# Fitting an antibody to a helical surface of carboxylates and hydrocarbon

Burying a carboxylate costs energy unless a new partner replaces the water it loses, while a hydrophobic patch needs a close nonpolar fit. The helical site on this exported protein from Halobacteriovorax marinus posed both problems to an antibody Fv.

Target: MKKLITICALAASFTTFADCTNSFNKGVTQYNLGASYFQDGMNHYQRAVDESRGQGRRSIICEALLKSNTGFDVATRSFLSCTTAFGEAASSCSGTTGQIARDNQQTCAENHSVSEDNYAAILETLKATCFGEEGNTLINTVVRSL

Starting Fv: VH: EVKLLESGPGLVQPSQTLSLTCTVSGFSLTSYILSWVRQPPGKGLEWIAAIWKIGPKSYNSALKSRLSINRDTSKSQVFLKMNSLQTEDTAIYFCTRNKSSSKENYWGPGTMVTVSS VL: DIQMTQSPPSLSASLGDKVTITCQASQDVFIQLAWYQQKPGKAPRQLIRYASSLGLGTPSRFSGSGSGRDFSFSISNVASEDIASYYCLQSGSPSTFGAGTKLEIK

Predicted starting complex, target first:
Amino acid sequence: MKKLITICALAASFTTFADCTNSFNKGVTQYNLGASYFQDGMNHYQRAVDESRGQGRRSIICEALLKSNTGFDVATRSFLSCTTAFGEAASSCSGTTGQIARDNQQTCAENHSVSEDNYAAILETLKATCFGEEGNTLINTVVRSL
Amino acid sequence: EVKLLESGPGLVQPSQTLSLTCTVSGFSLTSYILSWVRQPPGKGLEWIAAIWKIGPKSYNSALKSRLSINRDTSKSQVFLKMNSLQTEDTAIYFCTRNKSSSKENYWGPGTMVTVSS
Amino acid sequence: DIQMTQSPPSLSASLGDKVTITCQASQDVFIQLAWYQQKPGKAPRQLIRYASSLGLGTPSRFSGSGSGRDFSFSISNVASEDIASYYCLQSGSPSTFGAGTKLEIK
């Protein structure tokens, strides 16, 4: 997962600075949320692996896989939101800030793609491990409701 | 029916630019990841580049300075350009797609590119 | 880029054998690892995705396992139609293939 370029010092030069700042800050907020839930997804998956190598209690494996899938689902939505927000910032911010916003938009889009892939992978693993073909509908319903 | 078909020149000279097209049907380019993979004769597969659903691009870092991937979603086409061709760029070039990183995988038949004077 | 170290480069097996191929990633790739079969003159076919999920139409004698950096692919009860080259792919951005394993039947 790629990290944002942060702005430490900014030359004040622009009349629509509120729109630029609001969009940029929304991007940072959505990135941080996405990164947090991405890590939750990874951690819960490791919990499922550890249990499957240990006692192998199916209910604990499946709870962990569901929480992992939920983490990557939230990360996917958050990174899409940061992609949108930095796209708006790239349009409203100028100069160096506008270029950083474009670079951050690219980072968010890449992290969105990785999160969506992890979501798809965990969802497939959850269906295969925890529910047969008929159980897939239940899992999908729970995931959508979160 | 999902189809992918690669097209481009069979023979190019060193230092020239390779231009390949993958023409697709049966799906929307904005819903899938489209990738290029090559295979030199008698050798293994080498991943080259991809364009993701919402536009991000990725490239093999050893080749990145010479590569460009683009698409025209209205024509259902994905393009690969490679500058400064060398004989080692001789390979079969495949177009492939996935819904996510590995889901709903399909491959074109590939197109042979020979780089020779 | 993430390097994929695939072993062995070639295998020779008798019909009915079990064979195992491994891939090791230079970095954690989670479960984003696929296995491909390629017969001469053909495009690759994905057999396994997400380390262990069988693709549509993949016979159950094929299996995969692993997460993080270490991955295994096995063929139980090797059949003559399994003569092919096999590749792992870590499907990140950018993606990376292993060097491949050529399977031959004695």
């Amino acid at each position: 997962m790629k990290k944002l370029i942060t702005i430490c010092a900014l030359a004040a030069s622009f009349t629509t600075f509120a729109d630029c700042t609001n969009s940029f800050n929304k991007g940072v907020t959505q990135y941080n949320l996405g990164a947090s839930y991405f890590q939750d997804g990874m951690n819960h998956y490791q919990r499922a692996v550890d249990e499957s190598r240990g006692q192998g209690r199916r209910s604990i494996i499946c709870e962990a896989l569901l929480k992992s899938n939920t983490g990557f689902d939230v990360a996917t939505r958050s990174f899409l939101s940061c992609t949108t927000a930095f796209g708006e910032a790239a349009s409203s911010c100028s100069g160096t800030t506008g270029q950083i916003a474009r670079d951050n938009q690219q980072t968010c889009a890449e992290n969105h793609s990785v999160s969506e892939d992890n979501y798809a992978a965990i969802l497939e693993t959850l269906k295969a491990t925890c529910f047969g073909e008929e159980g897939n509908t239940l899992i999908n319903t729970v995931v959508r409701s979160l | 029916e999902v189809k992918l078909l690669e097209s481009g020149p069979g023979l190019v000279q060193p230092s020239q630019t390779l231009s390949l097209t993958c023409t697709v049907s049966g799906f929307s380019l904005t819903s899938y990841i489209l990738s290029w993979v090559r295979q030199p004769p008698g050798k293994g597969l080498e991943w080259i580049a991809a364009i993701w659903k919402i536009g991000p691009k990725s490239y093999n870092s050893a080749l990145k300075s010479r590569l460009s991937i683009n698409r025209d979603t209205s024509k259902s086409q994905v393009f690969l350009k490679m500058n400064s061709l060398q004989t080692e760029d001789t390979a079969i070039y495949f177009c492939t797609r996935n819904k996510s990183s590995s889901k709903e995988n399909y491959w074109g038949p590939g197109t042979m590119v020979t780089v020779s004077s | 880029d993430i390097q994929m170290t695939q072993s062995p480069p070639s295998l020779s097996a008798s019909l009915g054998d079990k064979v195992t191929i491994t891939c090791q990633a230079s970095q954690d790739v989670f479960i984003q690892l696929a296995w491909y079969q390629q017969k001469p003159g053909k495009a690759p076919r994905q057999l396994i995705r997400y380390a262990s999920s069988l693709g549509l139409g993949t016979p159950s004698r094929f299996s995969g396992s692993g997460s993080g950096r270490d991955f295994s692919f096995s063929i139980s009860n090797v059949a003559s139609e399994d003569i092919a080259s096999y590749y792992c792919l870590q499907s990140g951005s950018p993606s990376t293939f292993g060097a491949g394993t050529k399977l031959e039947i004695k």

All structures and binding changes here were computational predictions, not observations. Numbering runs sequentially along each chain. Antibody residues are labelled heavy-chain or light-chain, and unlabelled residues belong to the target. Each candidate was built on and compared with the reference, the best design up to that point.

## Candidate 1

For heavy-chain p.Trp52Gln, p.Ile54Leu and p.Ser100Ala, the prediction was affinity-enhancing. In CDR-H2, glutamine gave up tryptophan's contact with Asp117 but hydrogen-bonded to Ser113. Leucine reached Leu80 and His112 as well as isoleucine's partner, Ala109. In CDR-H3, alanine settled against Glu116, where serine had only grazed Asp117 and Ala120. No replacement could be credited alone, and all three entered the reference.

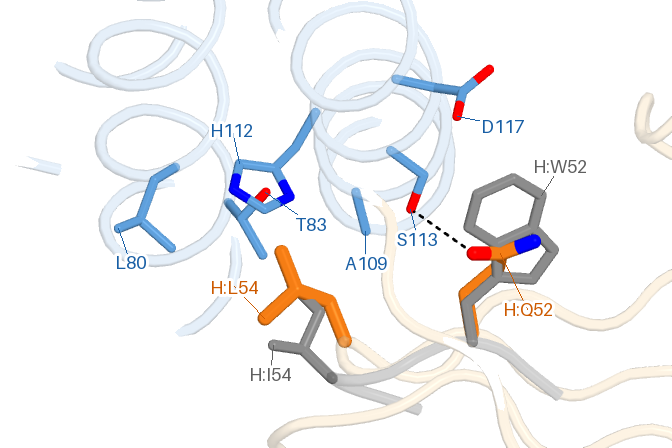
Heavy-chain p.Ile54Leu and p.Trp52Gln near Leu80, Ala109, Ser113 and Asp117, with old side chains gray, new ones orange and target residues blue. In every panel, a dashed line is a polar contact in that particular model; the text goes by what most predictions agree on, which may be fewer bonds.

## Candidate 2

With heavy-chain p.Ala100Leu and light-chain p.Ile31Val and p.Ser53Asp, predicted affinity fell sharply. The original residues had met Glu116, Ala121 and Glu124, respectively, but the new complex could not be modelled reliably. Leucine may have crowded Glu116, or aspartate repelled Glu124, to which serine had hydrogen-bonded.

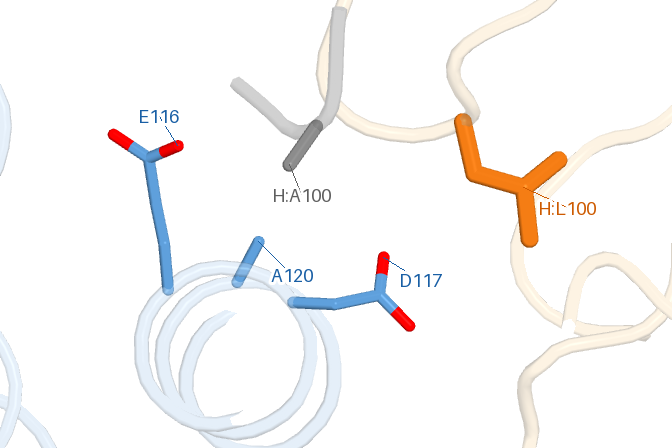
Heavy-chain p.Ala100Leu, overlaid on the earlier pose, near Glu116, Asp117 and Ala120.

## Candidate 3

Heavy-chain p.Pro56Ala and p.Asn98Arg, with light-chain p.Ile31Leu, sent predicted binding steeply upward. Asparagine had made no lasting contact, whereas arginine formed a salt bridge with Asp117, plausibly offsetting the cost of burying it. Leucine added Tyr45 to isoleucine's contact with Ala121. Alanine kept proline's contact with Ala109 but not Glu110.

Elsewhere, heavy-chain Leu54 reached Thr83, heavy-chain Lys57 made a backbone hydrogen bond to Gln106, and light-chain Phe30 met Met42, although light-chain Gln32 lost a hydrogen bond to Asp117. This became the reference.

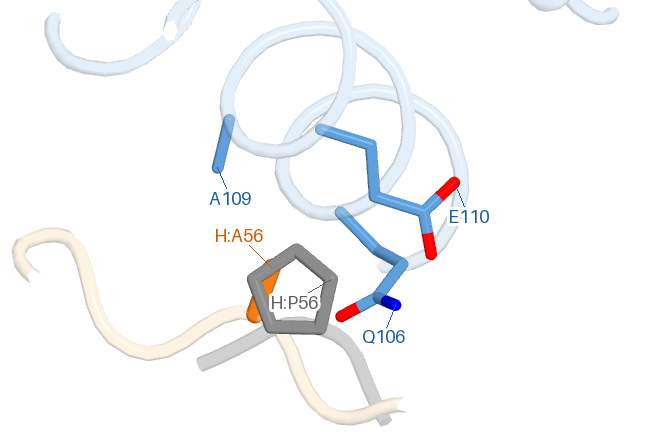
Heavy-chain p.Pro56Ala near Gln106, Ala109 and Glu110.

## Candidate 4

With heavy-chain p.Ala100Asp and p.Lys103Arg and light-chain p.Ser53Leu, the modelled binder held the target far less firmly. No trustworthy pose emerged. Aspartate would have put negative charge where alanine touched Glu116 and Asp117, and leucine could not reproduce serine's hydrogen bond to Glu124. The lysine had only brushed Glu124.

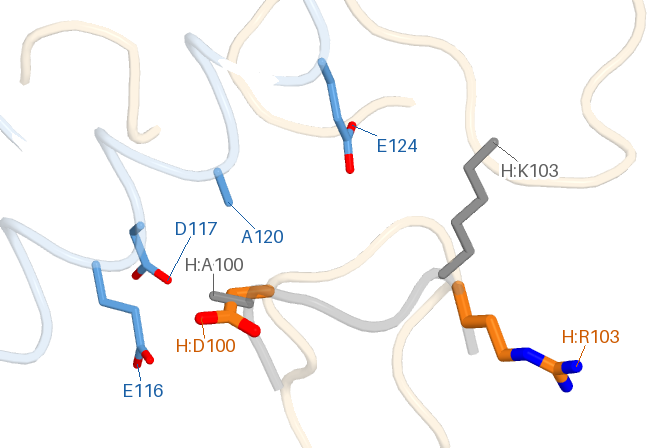
Heavy-chain p.Ala100Asp and p.Lys103Arg near Glu116, Asp117, Ala120 and Glu124.

## Candidate 5

One replacement was made, light-chain p.Phe30Leu, and the predicted outcome was a large decline in binding. This CDR-L1 ring had spanned Met42, Tyr45, Phe72, Asn118 and Ile122. Leucine missed Ile122, and a new contact between light-chain Ser67 and Tyr45 did not compensate. The patch seemed to need the breadth of an aromatic ring.

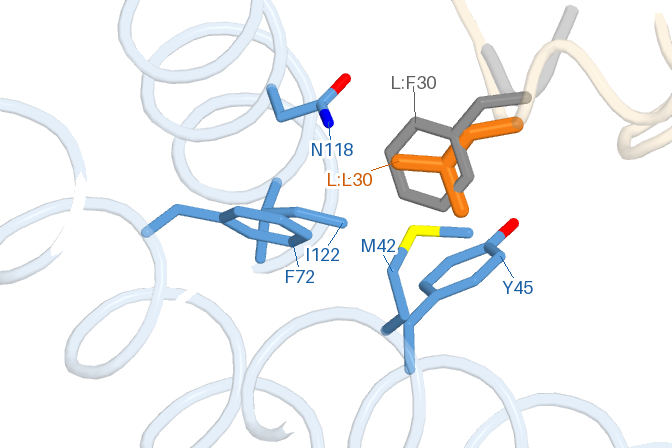
Light-chain p.Phe30Leu among Met42, Tyr45, Phe72, Asn118 and Ile122.

## Candidate 6

Owing to heavy-chain p.Arg98Leu, the predicted complex weakened greatly. Leucine made no persistent contact, and arginine's salt bridge to Asp117 vanished. Light-chain Tyr50 also lost its hydrogen bond there, and heavy-chain Ala100 left Glu116 and Asp117. Heavy-chain Lys99 paired with Asp117 instead, so a nearby positive charge was apparently not enough.

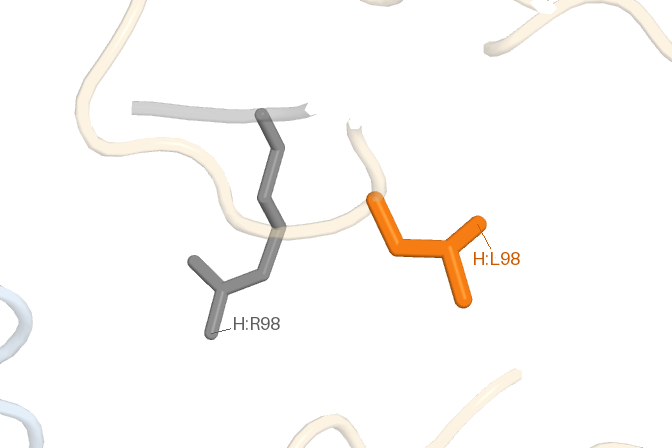
Heavy-chain p.Arg98Leu, with the old binder overlaid on the new pose and no target residue near enough to draw.

## Candidate 7

For light-chain p.Tyr50Val, the prediction was strongly affinity-reducing. The CDR-L2 tyrosine had hydrogen-bonded to Asp117 while lying against Ala120 and Ala121. Valine, short and without a hydroxyl, kept only Ala121. Light-chain Gln32 also lost its bond to the Asp117 backbone and light-chain Phe30 left Ile122, suggesting that tyrosine helped seat its neighbours.

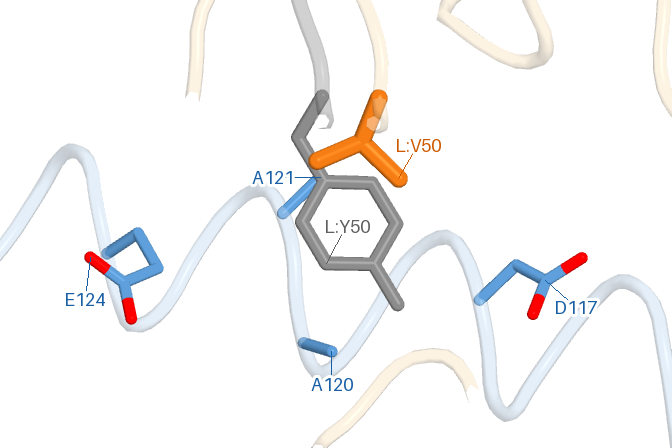
Light-chain p.Tyr50Val near Asp117, Ala120, Ala121 and Glu124.

## Candidate 8

With light-chain p.Phe30Arg, p.Leu31Phe and p.Tyr50Ala, computed affinity dropped steeply. The binder could not be placed with confidence. Arginine would have brought charge to the hydrophobic patch, alanine lacked tyrosine's hydroxyl for Asp117, and phenylalanine added bulk by Tyr45 and Ala121. Any might have contributed.

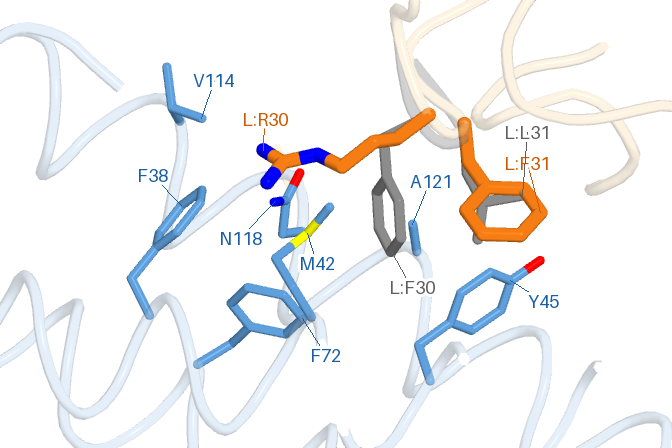
Light-chain p.Phe30Arg and p.Leu31Phe, overlaid on the earlier pose, near Met42, Tyr45, Phe72 and Ala121.

## Candidate 9

For heavy-chain p.Gln52Asn, the predicted direction of binding was upward. In the reference, glutamine had simply rested against Glu110 and Ser113. Asparagine, one methylene shorter, hydrogen-bonded to the backbone of Ala109, probably because its amide sat at a better distance. This became the reference.

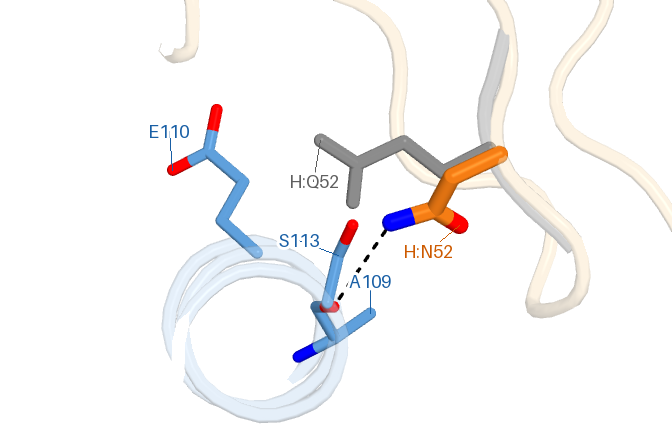
Heavy-chain p.Gln52Asn near Ala109, Glu110 and Ser113.

## Candidate 10

With heavy-chain p.Leu54Arg, the binder was expected to grip far less firmly. Leucine had nestled among Leu80, Thr83, Ala109 and His112, while arginine yielded no dependable pose. A long, charged side chain probably suited this largely nonpolar niche poorly, despite the acids elsewhere.

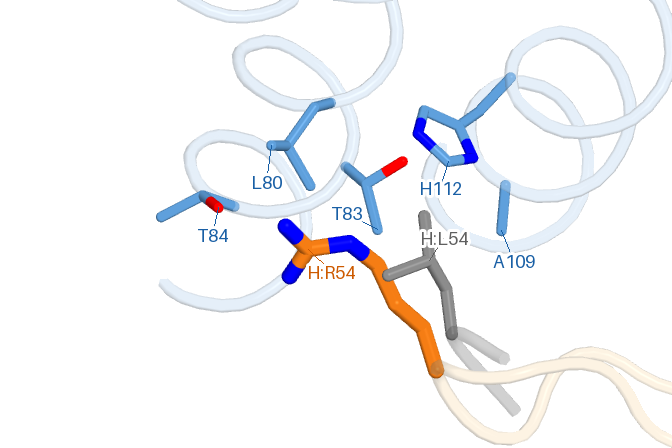
Heavy-chain p.Leu54Arg, overlaid on the earlier pose, near Leu80, Thr83, Ala109 and His112.

## Candidate 11

Heavy-chain p.Asn52Trp was combined with light-chain p.Val29Ile and p.Leu31Ile, and predicted binding declined heavily. Tryptophan touched Ser113 but gave up the bond to the Ala109 backbone. Light-chain Ile31 kept Tyr45 and lost Ala121, while light-chain position 29 had no stable contact either way. Light-chain Gln32 and Tyr50 also lost hydrogen bonds to Asp117, so the disturbance appeared to spread.

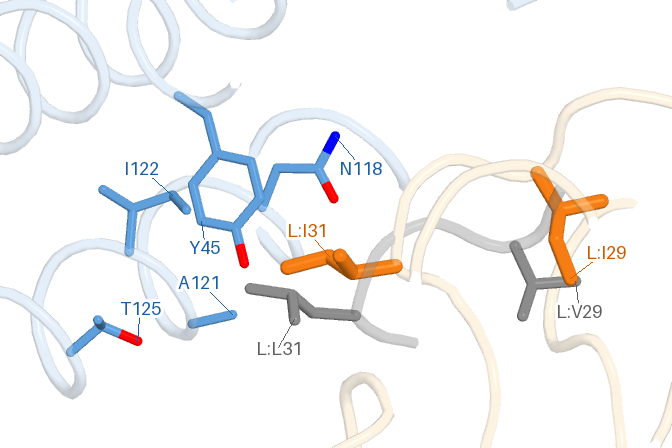
Light-chain p.Leu31Ile and p.Val29Ile near Tyr45, Ala121 and Ile122.

## Candidate 12

Owing to heavy-chain p.Asn52Gln and light-chain p.Tyr50Leu and p.Ser53Lys, the modelled complex weakened considerably. Glutamine bonded to Ser113 instead of the Ala109 backbone. Leucine still touched Asp117 and Ala121, but lost Ala120 and tyrosine's hydrogen bond. Lysine, replacing a serine that only skimmed Glu124, lay against it and bonded to Thr125, apparently too little compensation.

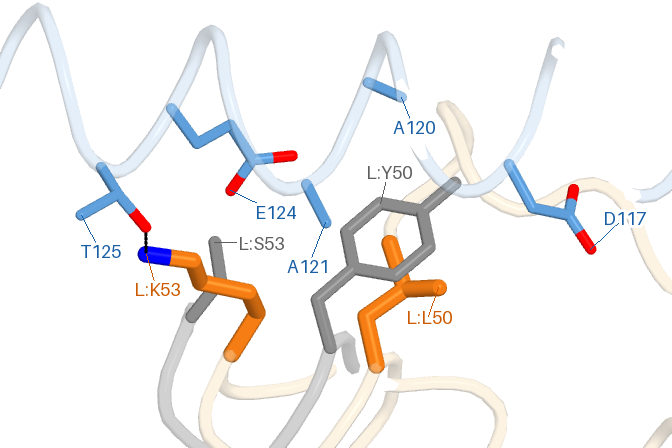
Light-chain p.Tyr50Leu and p.Ser53Lys near Asp117, Ala121, Glu124 and Thr125.

## Candidate 13

For heavy-chain p.Asn52Phe and p.Arg98Lys with light-chain p.Phe30Ile, the prediction was strongly affinity-reducing. Phenylalanine lay against Glu110 and Ser113 without asparagine's hydrogen bond. Lysine kept arginine's charge yet hardly reached Asp117, which also lost its bond to light-chain Tyr50. Isoleucine retained Met42 and Tyr45 but missed Phe72, Asn118 and Ile122. These losses could not be weighed separately.

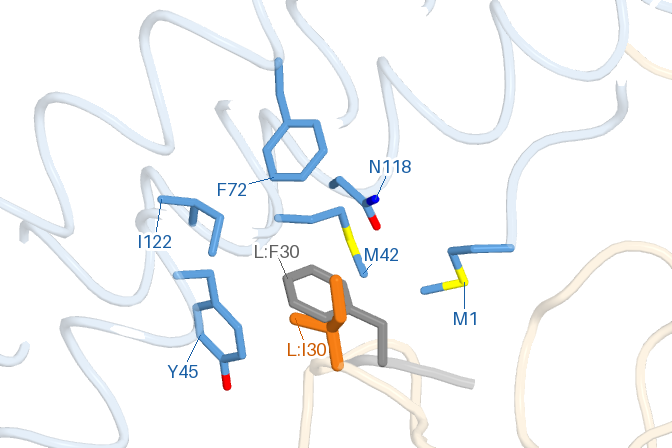
Light-chain p.Phe30Ile near Met42, Tyr45, Phe72, Asn118 and Ile122.

## Candidate 14

With heavy-chain p.Lys57Arg, predicted affinity stayed about where it was. Both residues bonded to Gln106 through their backbone, which probably explained why the side chain mattered little. The reference kept lysine.

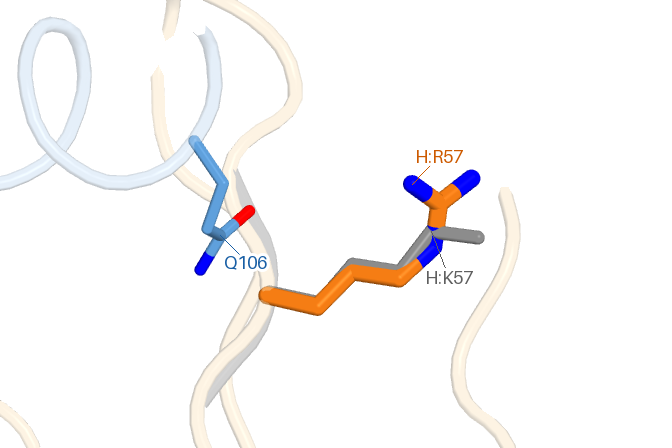
Heavy-chain p.Lys57Arg beside Gln106.

## Candidate 15

Heavy-chain p.Arg98Gln, with light-chain p.Arg49Phe and p.Tyr50Lys, sent predicted binding sharply downward. No credible pose was found. The replacements removed both of Asp117's partners at these positions, arginine and tyrosine, along with the framework arginine that paired with Glu124, plausibly leaving both acids poorly satisfied.

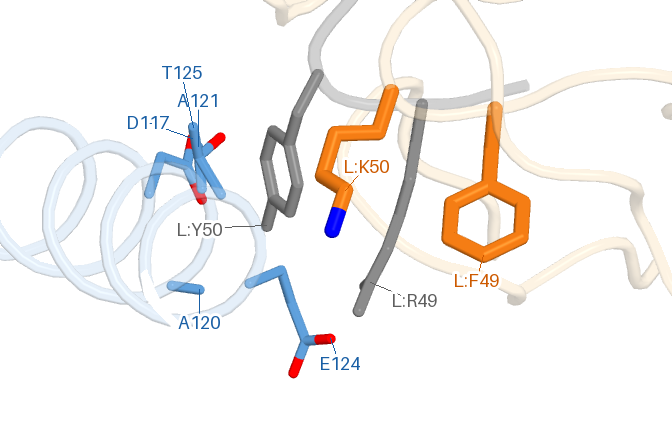
Light-chain p.Tyr50Lys and p.Arg49Phe near Asp117, Ala121 and Glu124.

## Candidate 16

With heavy-chain p.Ala56Val and p.Lys103Pro and light-chain p.Tyr50Gly, the modelled hold was far looser. The pose was too uncertain to show contacts. Glycine discarded tyrosine's ring and its bond to Asp117, a likely cost. Valine added bulk by Ala109, and proline may have reshaped CDR-H3 where lysine had scarcely met Glu124.

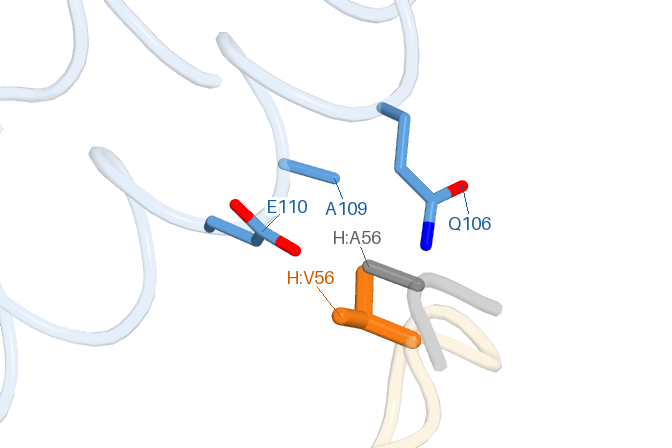
Heavy-chain p.Ala56Val near Gln106, Ala109 and Glu110.

## Candidate 17

The replacements were heavy-chain p.Leu54Tyr and p.Ala56Trp and light-chain p.Ser53Arg, and the predicted outcome was a large decline in binding. The binder found no reliable placement. Leucine and alanine had both touched Ala109, so two large rings there may have crowded the helix. Arginine's effect near Glu124, which serine had only grazed, remained unknown.

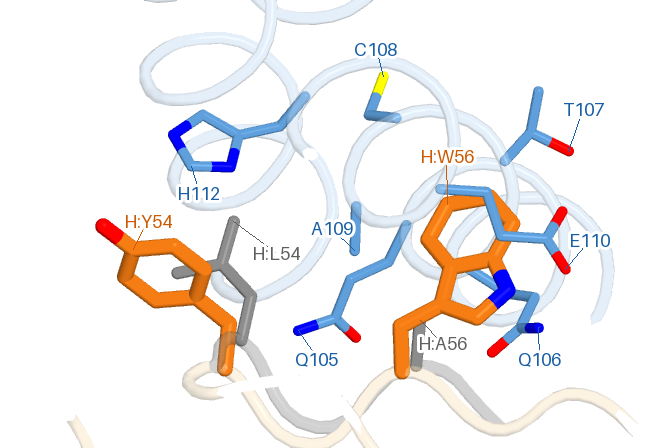
Heavy-chain p.Leu54Tyr and p.Ala56Trp, overlaid on the earlier pose, near Gln106, Ala109, Glu110 and His112.

## What the predictions favored

Candidate 9 was the best design, with a confidently modelled interface and far better predicted binding than the start. It carried heavy-chain p.Trp52Asn, p.Ile54Leu, p.Pro56Ala, p.Asn98Arg and p.Ser100Ala, plus light-chain p.Ile31Leu.

Final Fv: VH: EVKLLESGPGLVQPSQTLSLTCTVSGFSLTSYILSWVRQPPGKGLEWIAAINKLGAKSYNSALKSRLSINRDTSKSQVFLKMNSLQTEDTAIYFCTRRKASSKENYWGPGTMVTVSS VL: DIQMTQSPPSLSASLGDKVTITCQASQDVFLQLAWYQQKPGKAPRQLIRYASSLGLGTPSRFSGSGSGRDFSFSISNVASEDIASYYCLQSGSPSTFGAGTKLEIK

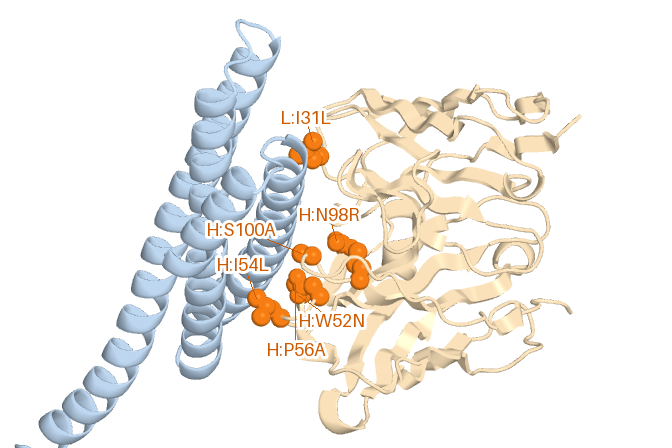
The final complex, with the target pale blue, the binder pale orange and side chains that differ from the start as orange spheres.

The predictions favored surrounding Asp117 with a salt bridge from heavy-chain Arg98 and hydrogen bonds from light-chain Tyr50 and Gln32. Heavy-chain Lys53 paired with Glu116 and light-chain Arg49 with Glu124, though neither was tested alone.

They also favored an aromatic ring at light-chain 30 for the patch around Tyr45, Phe72 and Ile122, leucine at heavy-chain 54 beside Leu80, and a short amide at heavy-chain 52 for the Ala109 backbone. Leucine at light-chain 31 and alanines at heavy-chain 56 and 100 fitted well, although that evidence came from combined replacements.

The changes to avoid were trading either light-chain ring for a smaller aliphatic group, removing the arginine at Asp117, and putting charge into the Leu80 niche. Less certainly, the predictions also argued against bulk at the two alanines and new acids facing the target's own.